Engineer: A tryptophan sits among glutamates at this site on our target, a phosphotyrosine protein phosphatase I domain-containing protein.

The target sequence is: MCYRRPCTLEERSNVKNVLFVCSQNKLRSPTAEQVFAGWPEIEVSSAGTNNDAENPLSNELIEWADIVFVMEKAHRAKVQGKYRSALKDKRLICLHIPDDYDFMDPALVQLLKAKVPRHL

The starting minibinder, 66 residues long, is: QSIEEMFLEYNEEKIKEYKVKNVPEVSYHARRFQVYMRKEKGVKISIKMQFKLKRMGVKLWKKLQQ

This is the structural model for those sequences.
């Protein structure tokens, strides 16, 4: 416990902006956004690499983000190729989660909880 | 009607309809609103506004729990 002043660590805000990316933004990345919504010290959003995604990835989203999680190597390559400048000061991490899960599938939720927190 | 007013009506309706229980579920419906606005109304909500709406939704939900 810190008592030098009334729990100063609890008064500090060090919010990280976390962006989850898959192709269509329908299954994997929205699941990740929902799983980590409300976690302390982060704000979350999600997007898709395809132009017809539910929430298409953009320079604005990458510039907002501190950490970008992609699901597959193909997503990493596409994001790096298209958004090189916006990614300059950002962490880009591939979770290696295949397109095998429906939205909020318990197995997907468990994988996300095992893989994401170590990078926050 | 402003985007904020439209959102609050939408969000309160979803809170009641889905019996929203926690912050992650509130955040989900805030995300659905901006997708709805873009796809059905042709209105793109800026990322700054999206987070404002998310905070407003959580605040509304907490008031409804009292």
């Amino acid at each position: 416990m810190c008592y030098r002043r009334p729990c100063t660590l609890e008064e500090r805000s060090n919010v990280k902006n976390v962006l989850f990316v898959c192709s269509q933004n329908k299954l994997r990345s929205p699941t990740a956004e929902q799983v980590f919504a409300g976690w302390p010290e982060i704000e979350v959003s999600s997007a898709g690499t395809n132009n017809d995604a539910e929430n298409p990835l953009s320079n604005e989203l990458i510039e907002w983000a501190d950490i970008v999680f992609v699901m597959e190597k193909a997503h990493r390559a596409k994001v790096q190729g298209k958004y090189r400048s916006a990614l300059k000061d950002k962490r880009l991490i591939c979770l290696h989660i295949p397109d095998d899960y429906d939205f909020m599938d318990p197995a997907l939720v468990q994988l996300l909880k095992a893989k994401v927190p170590r990078h926050l | 009607q402003s985007i904020e007013e439209m959102f609050l009506e939408y969000n309160e309706e979803k809170i009641k309809e889905y019996k929203v229980k926690n912050v992650p579920e509130v955040s989900y419906h805030a995300r659905r609103f901006q997708v709805y606005m873009r796809k059905e109304k042709g209105v793109k909500i800026s990322i700054k506004m999206q987070f404002k709406l998310k905070r407003m939704g959580v605040k509304l939900w907490k008031k409804l729990q009292q």

Analyst: Every structure and binding outcome here is computed, and none is measured.

Engineer: The binder's R31 hydrogen-bonds to target N25, lies against P30 and forms a salt bridge with E33. What does R31G do?

Analyst: It is predicted to weaken binding, and the mutant has no reliable docked position. Glycine removes the side chain behind those contacts and may also loosen helix 2.

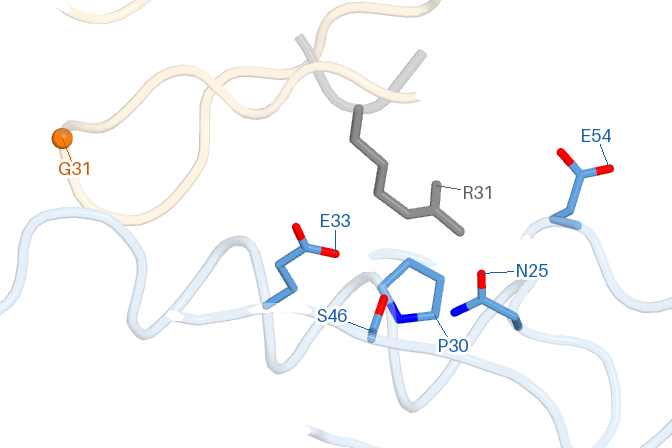
R31G is overlaid on the earlier design's pose, with the old side chain gray, the new residue orange and target N25, P30 and E33 blue. Only one of the repeated predictions is pictured each time, with dashes for its possible hydrogen bonds; the text goes by what most predictions agree on, which may be fewer bonds.

Engineer: What about P24Q? That helix 2 proline rests against target Q34 and A37.

Analyst: This swap is predicted to strengthen binding, so the mutant becomes the running best. Glutamine keeps both contacts and adds a hydrogen bond to the A37 backbone, which probably outweighs a lost salt bridge between binder K39 and target E54.

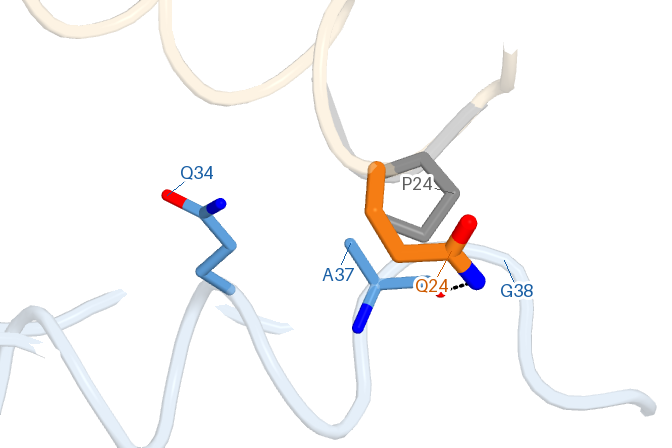
P24Q is shown with target Q34, A37 and G38.

Engineer: In helix 3, binder I47 nestles against target E60, L61 and W64, and its backbone hydrogen-bonds to E60. How does I47F fare?

Analyst: Predicted binding weakens, and the binder cannot be placed with confidence. The rigid ring may be too bulky for that spot.

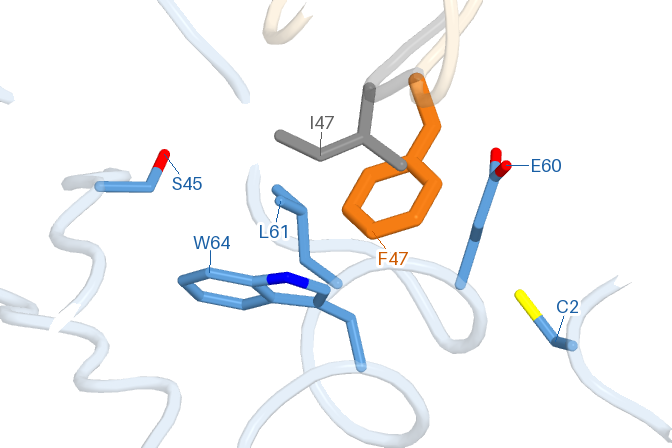
I47F appears beside target E60, L61 and W64.

Engineer: And I47H, replacing the same isoleucine?

Analyst: Histidine is also expected to weaken binding. It touches target L61 and W64 but loses the E60 contacts, suggesting that a flat, polar ring fits less well than a branched hydrocarbon.

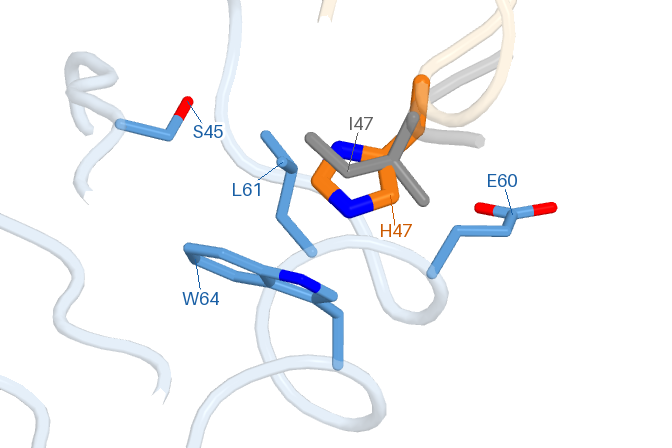
Target S45, E60, L61 and W64 surround I47H.

Engineer: Binder R32 forms a salt bridge with target E54. What happens with R32P?

Analyst: The prediction is weaker binding, with no dependable arrangement of the complex. Proline removes the charge and probably distorts helix 2, and either could be responsible.

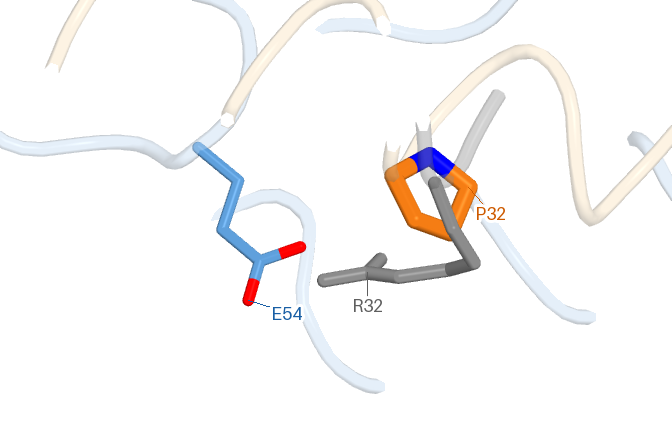
R32P is drawn with target E54.

Engineer: V23I changes a binder valine that only grazes target G38. Does it matter?

Analyst: Predicted binding is about the same, so valine stays. Isoleucine also just brushes G38, and its extra carbon apparently finds little to contact.

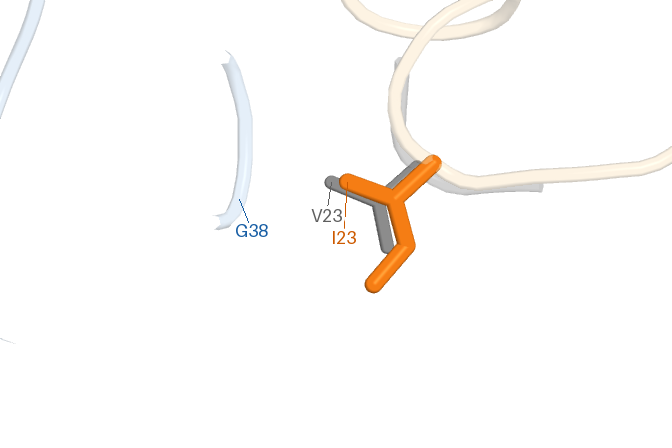
V23I is shown near target G38.

Engineer: Binder F51, in helix 3, leans on target E43, V44 and W64. What comes of F51I?

Analyst: It is predicted to strengthen binding greatly and joins P24Q in the running best. Isoleucine keeps the E43 and W64 contacts, and binder R55 gains a salt bridge to E43, though binder Q24 stops packing against target A37. The smaller side chain may let helix 3 settle more favorably.

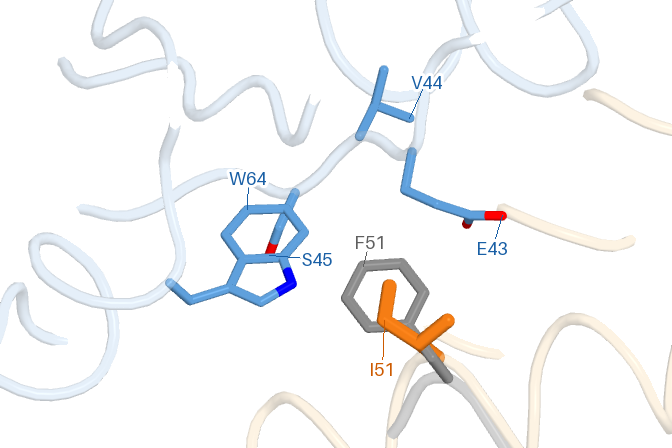
F51I appears with target E43, V44, S45 and W64.

Engineer: Next door, binder Q50 has no lasting contact with the target. What does Q50Y give?

Analyst: Binding is predicted to weaken. Tyrosine touches and hydrogen-bonds to target E33, while binder R31 leaves target N25 and P30 for S45, S46 and N55. The ring seems to push the arginine out of a better position.

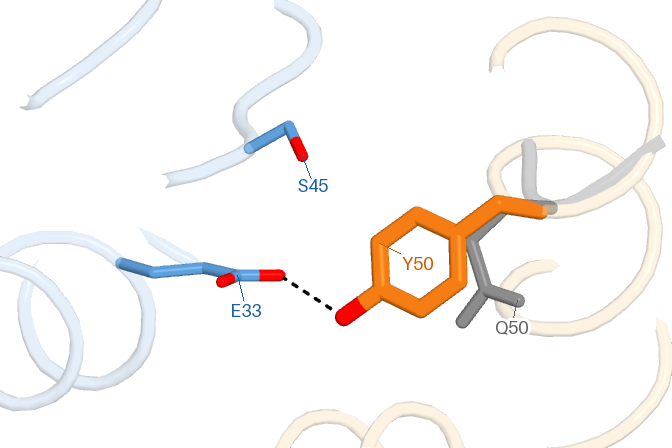
Q50Y is pictured with target E33 and S45.

Engineer: In the running best, R31 bonds to target N25, touches P30 and pairs with both E33 and E54. How about R31Y?

Analyst: Computed binding hardly changes, and arginine is retained. Tyrosine loses the salt bridges but keeps the hydrogen bonds to N25's side chain and backbone, lying against N25 and P30. Binder Q34 now meets target N55, and binder K39 pairs with target E54, which may compensate.

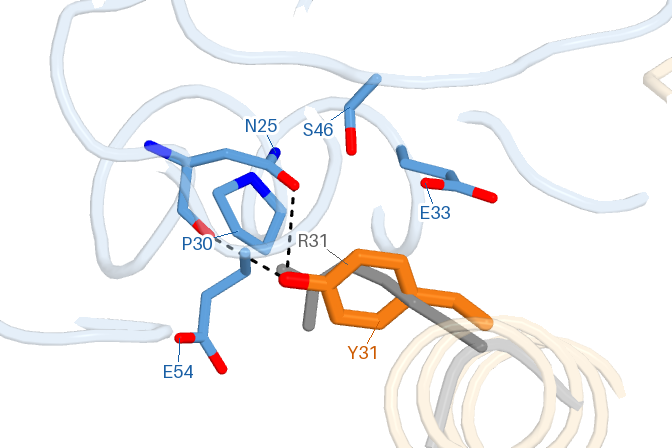
R31Y is shown among target N25, P30, E33 and E54.

Engineer: And M56L, at a helix 3 position with no steady partner on the target?

Analyst: It leaves predicted binding essentially unchanged and is not kept. Leucine finds no partner either, which is the likely reason.

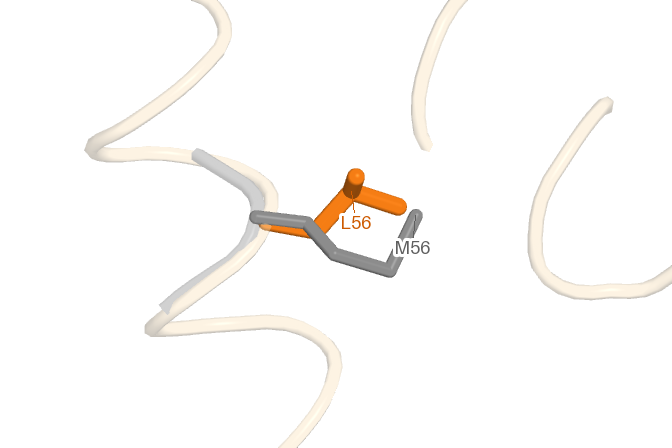
M56L is shown with no target residue close enough to draw.

Engineer: Back at binder I47, against target E60, L61 and W64, what does I47N do?

Analyst: It is predicted to weaken binding sharply. Asparagine keeps the backbone bond to E60 and the L61 contact and adds a hydrogen bond to target S45, but no longer packs against E60 or W64. The new bond appears to be a poor substitute for nonpolar contact.

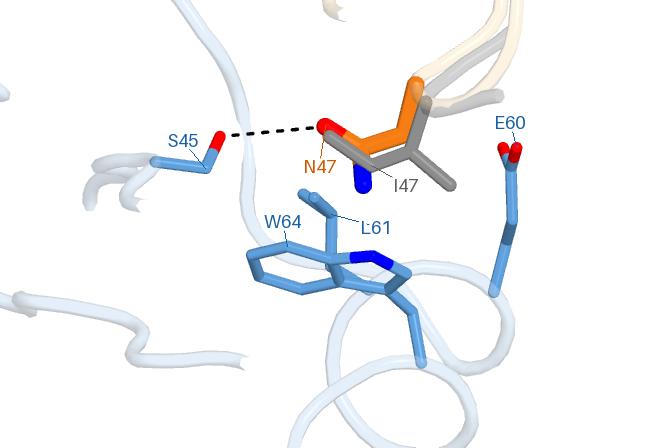
I47N is drawn with target S45, E60, L61 and W64.

Engineer: The binder's V35, in helix 2, sits against target E54. What follows from V35Y?

Analyst: Modelled binding stays roughly level, so valine remains. Tyrosine still touches E54, while binder R31 loses its hydrogen bonds to target N25. The contacts don't explain why that loss is tolerated.

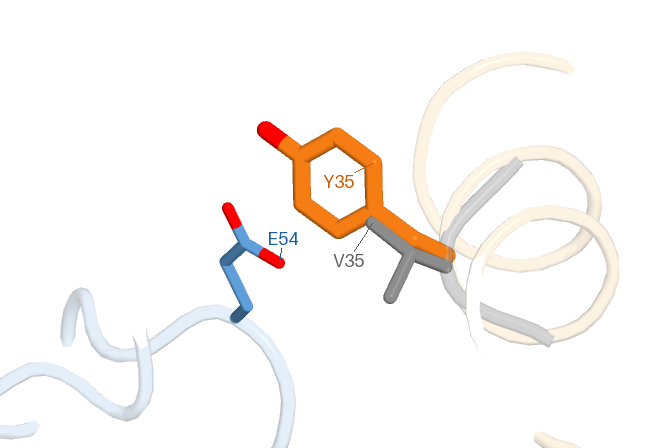
V35Y appears next to target E54.

Engineer: K44, in a binder loop, makes a salt bridge to target E60. How does K44D compare?

Analyst: Reversing the charge is expected to weaken binding. Aspartate holds no steady contact and is probably repelled by E60. Binder Q34 and R38 gain hydrogen bonds to target N55, while R38 loses its bond to the target's A53 backbone.

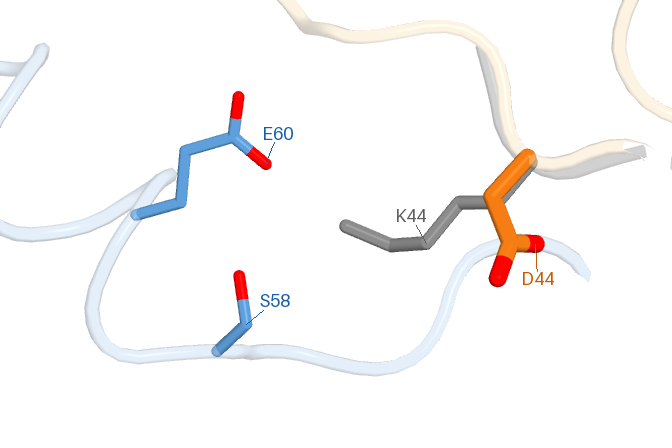
K44D is shown with target S58 and E60.

Engineer: What about E13R, in helix 1, where the glutamate makes no consistent target contact?

Analyst: There is little predicted effect, and the swap is dropped. Arginine makes no consistent contact either, so positive charge there seems to offer little.

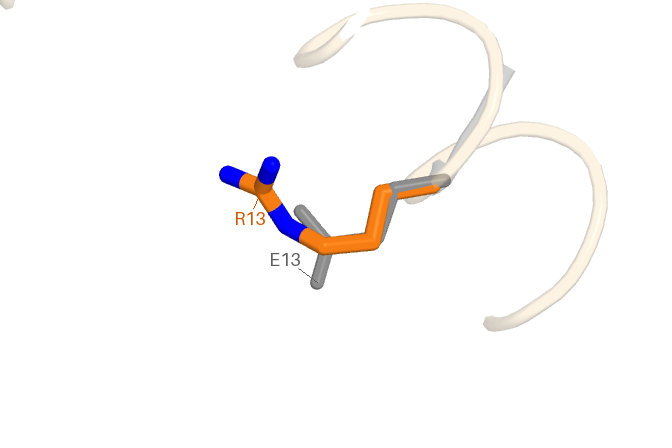
E13R is pictured without any nearby target residue.

Engineer: I47K puts lysine where isoleucine meets target E60, L61 and W64. What is the result?

Analyst: Predicted binding weakens greatly. Lysine keeps the E60 and W64 contacts and bonds to target S45, but loses L61 and forms no salt bridge. Binder V35 and R38 also let go of target E54 and A53, respectively. Burying a charge in this partly nonpolar patch is likely costly.

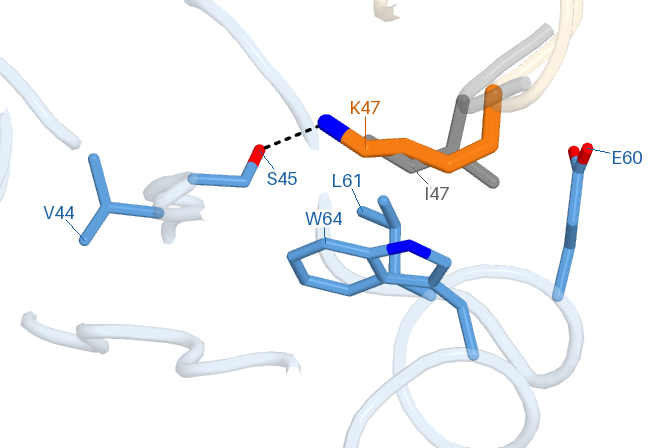
I47K is shown amid target S45, E60, L61 and W64.

Engineer: And R31K, for the arginine that reaches target N25, P30, E33 and E54?

Analyst: That mutant is predicted to bind more weakly. Lysine pairs with E33 and hydrogen-bonds to target N25 and S46, but misses P30, E54 and the N25 backbone. Binder K39 picks up E54, while binder R38 loses target A53 and P56, and binder K54 loses E33. Since tyrosine is tolerated here, shape and reach may matter more than charge.

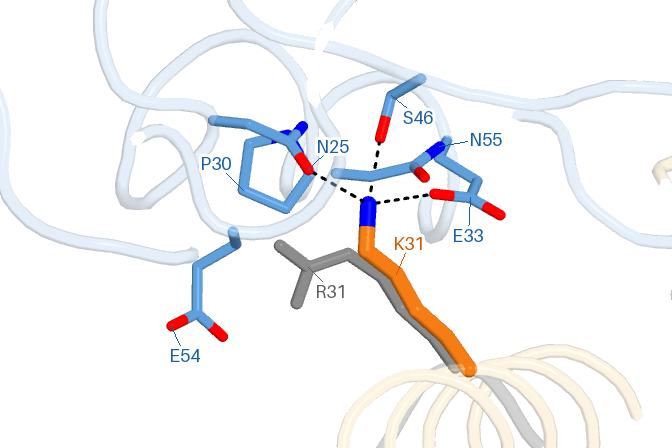
R31K appears with target N25, P30, E33, S46 and E54.

Engineer: Which design is best overall?

Analyst: P24Q+F51I, which is predicted to bind far more strongly than the start, with a confidently modelled interface.

Its sequence is: QSIEEMFLEYNEEKIKEYKVKNVQEVSYHARRFQVYMRKEKGVKISIKMQIKLKRMGVKLWKKLQQ

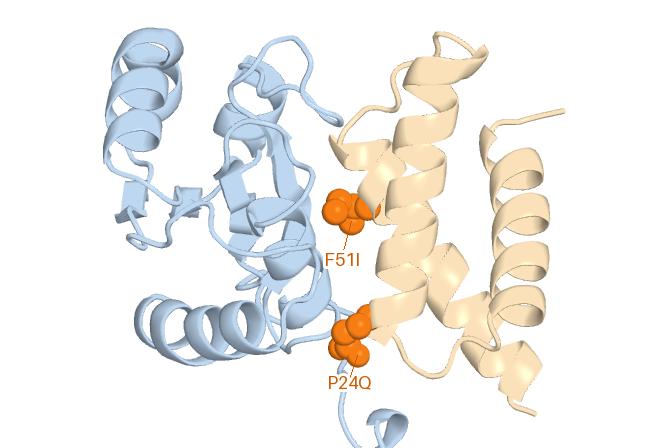
The final complex shows the target in pale blue and the binder in pale orange, with the P24Q+F51I side chains as orange spheres.

Engineer: So what does this target want from a binder?

Analyst: The predictions favor compact, branched, nonpolar side chains around target W64, with isoleucine at binder positions 47 and 51. Along helix 2, they favor glutamine at 24 to bond with the target's A37 backbone, and arginine or tyrosine at 31 to reach target N25 and P30. Binder Y28 rests against target Q34 and F103, though no mutant tests it.

Positive binder residues meet the target's glutamates: R32 with E54, K44 with E60, K54 with E33 and R55 with E43, the last two untested by swaps. The predictions argue against aromatic, polar or charged residues at binder position 47, glycine or lysine at 31, proline at 32, aspartate at 44 and tyrosine at 50. A new hydrogen bond seems to help only when the surrounding packing survives.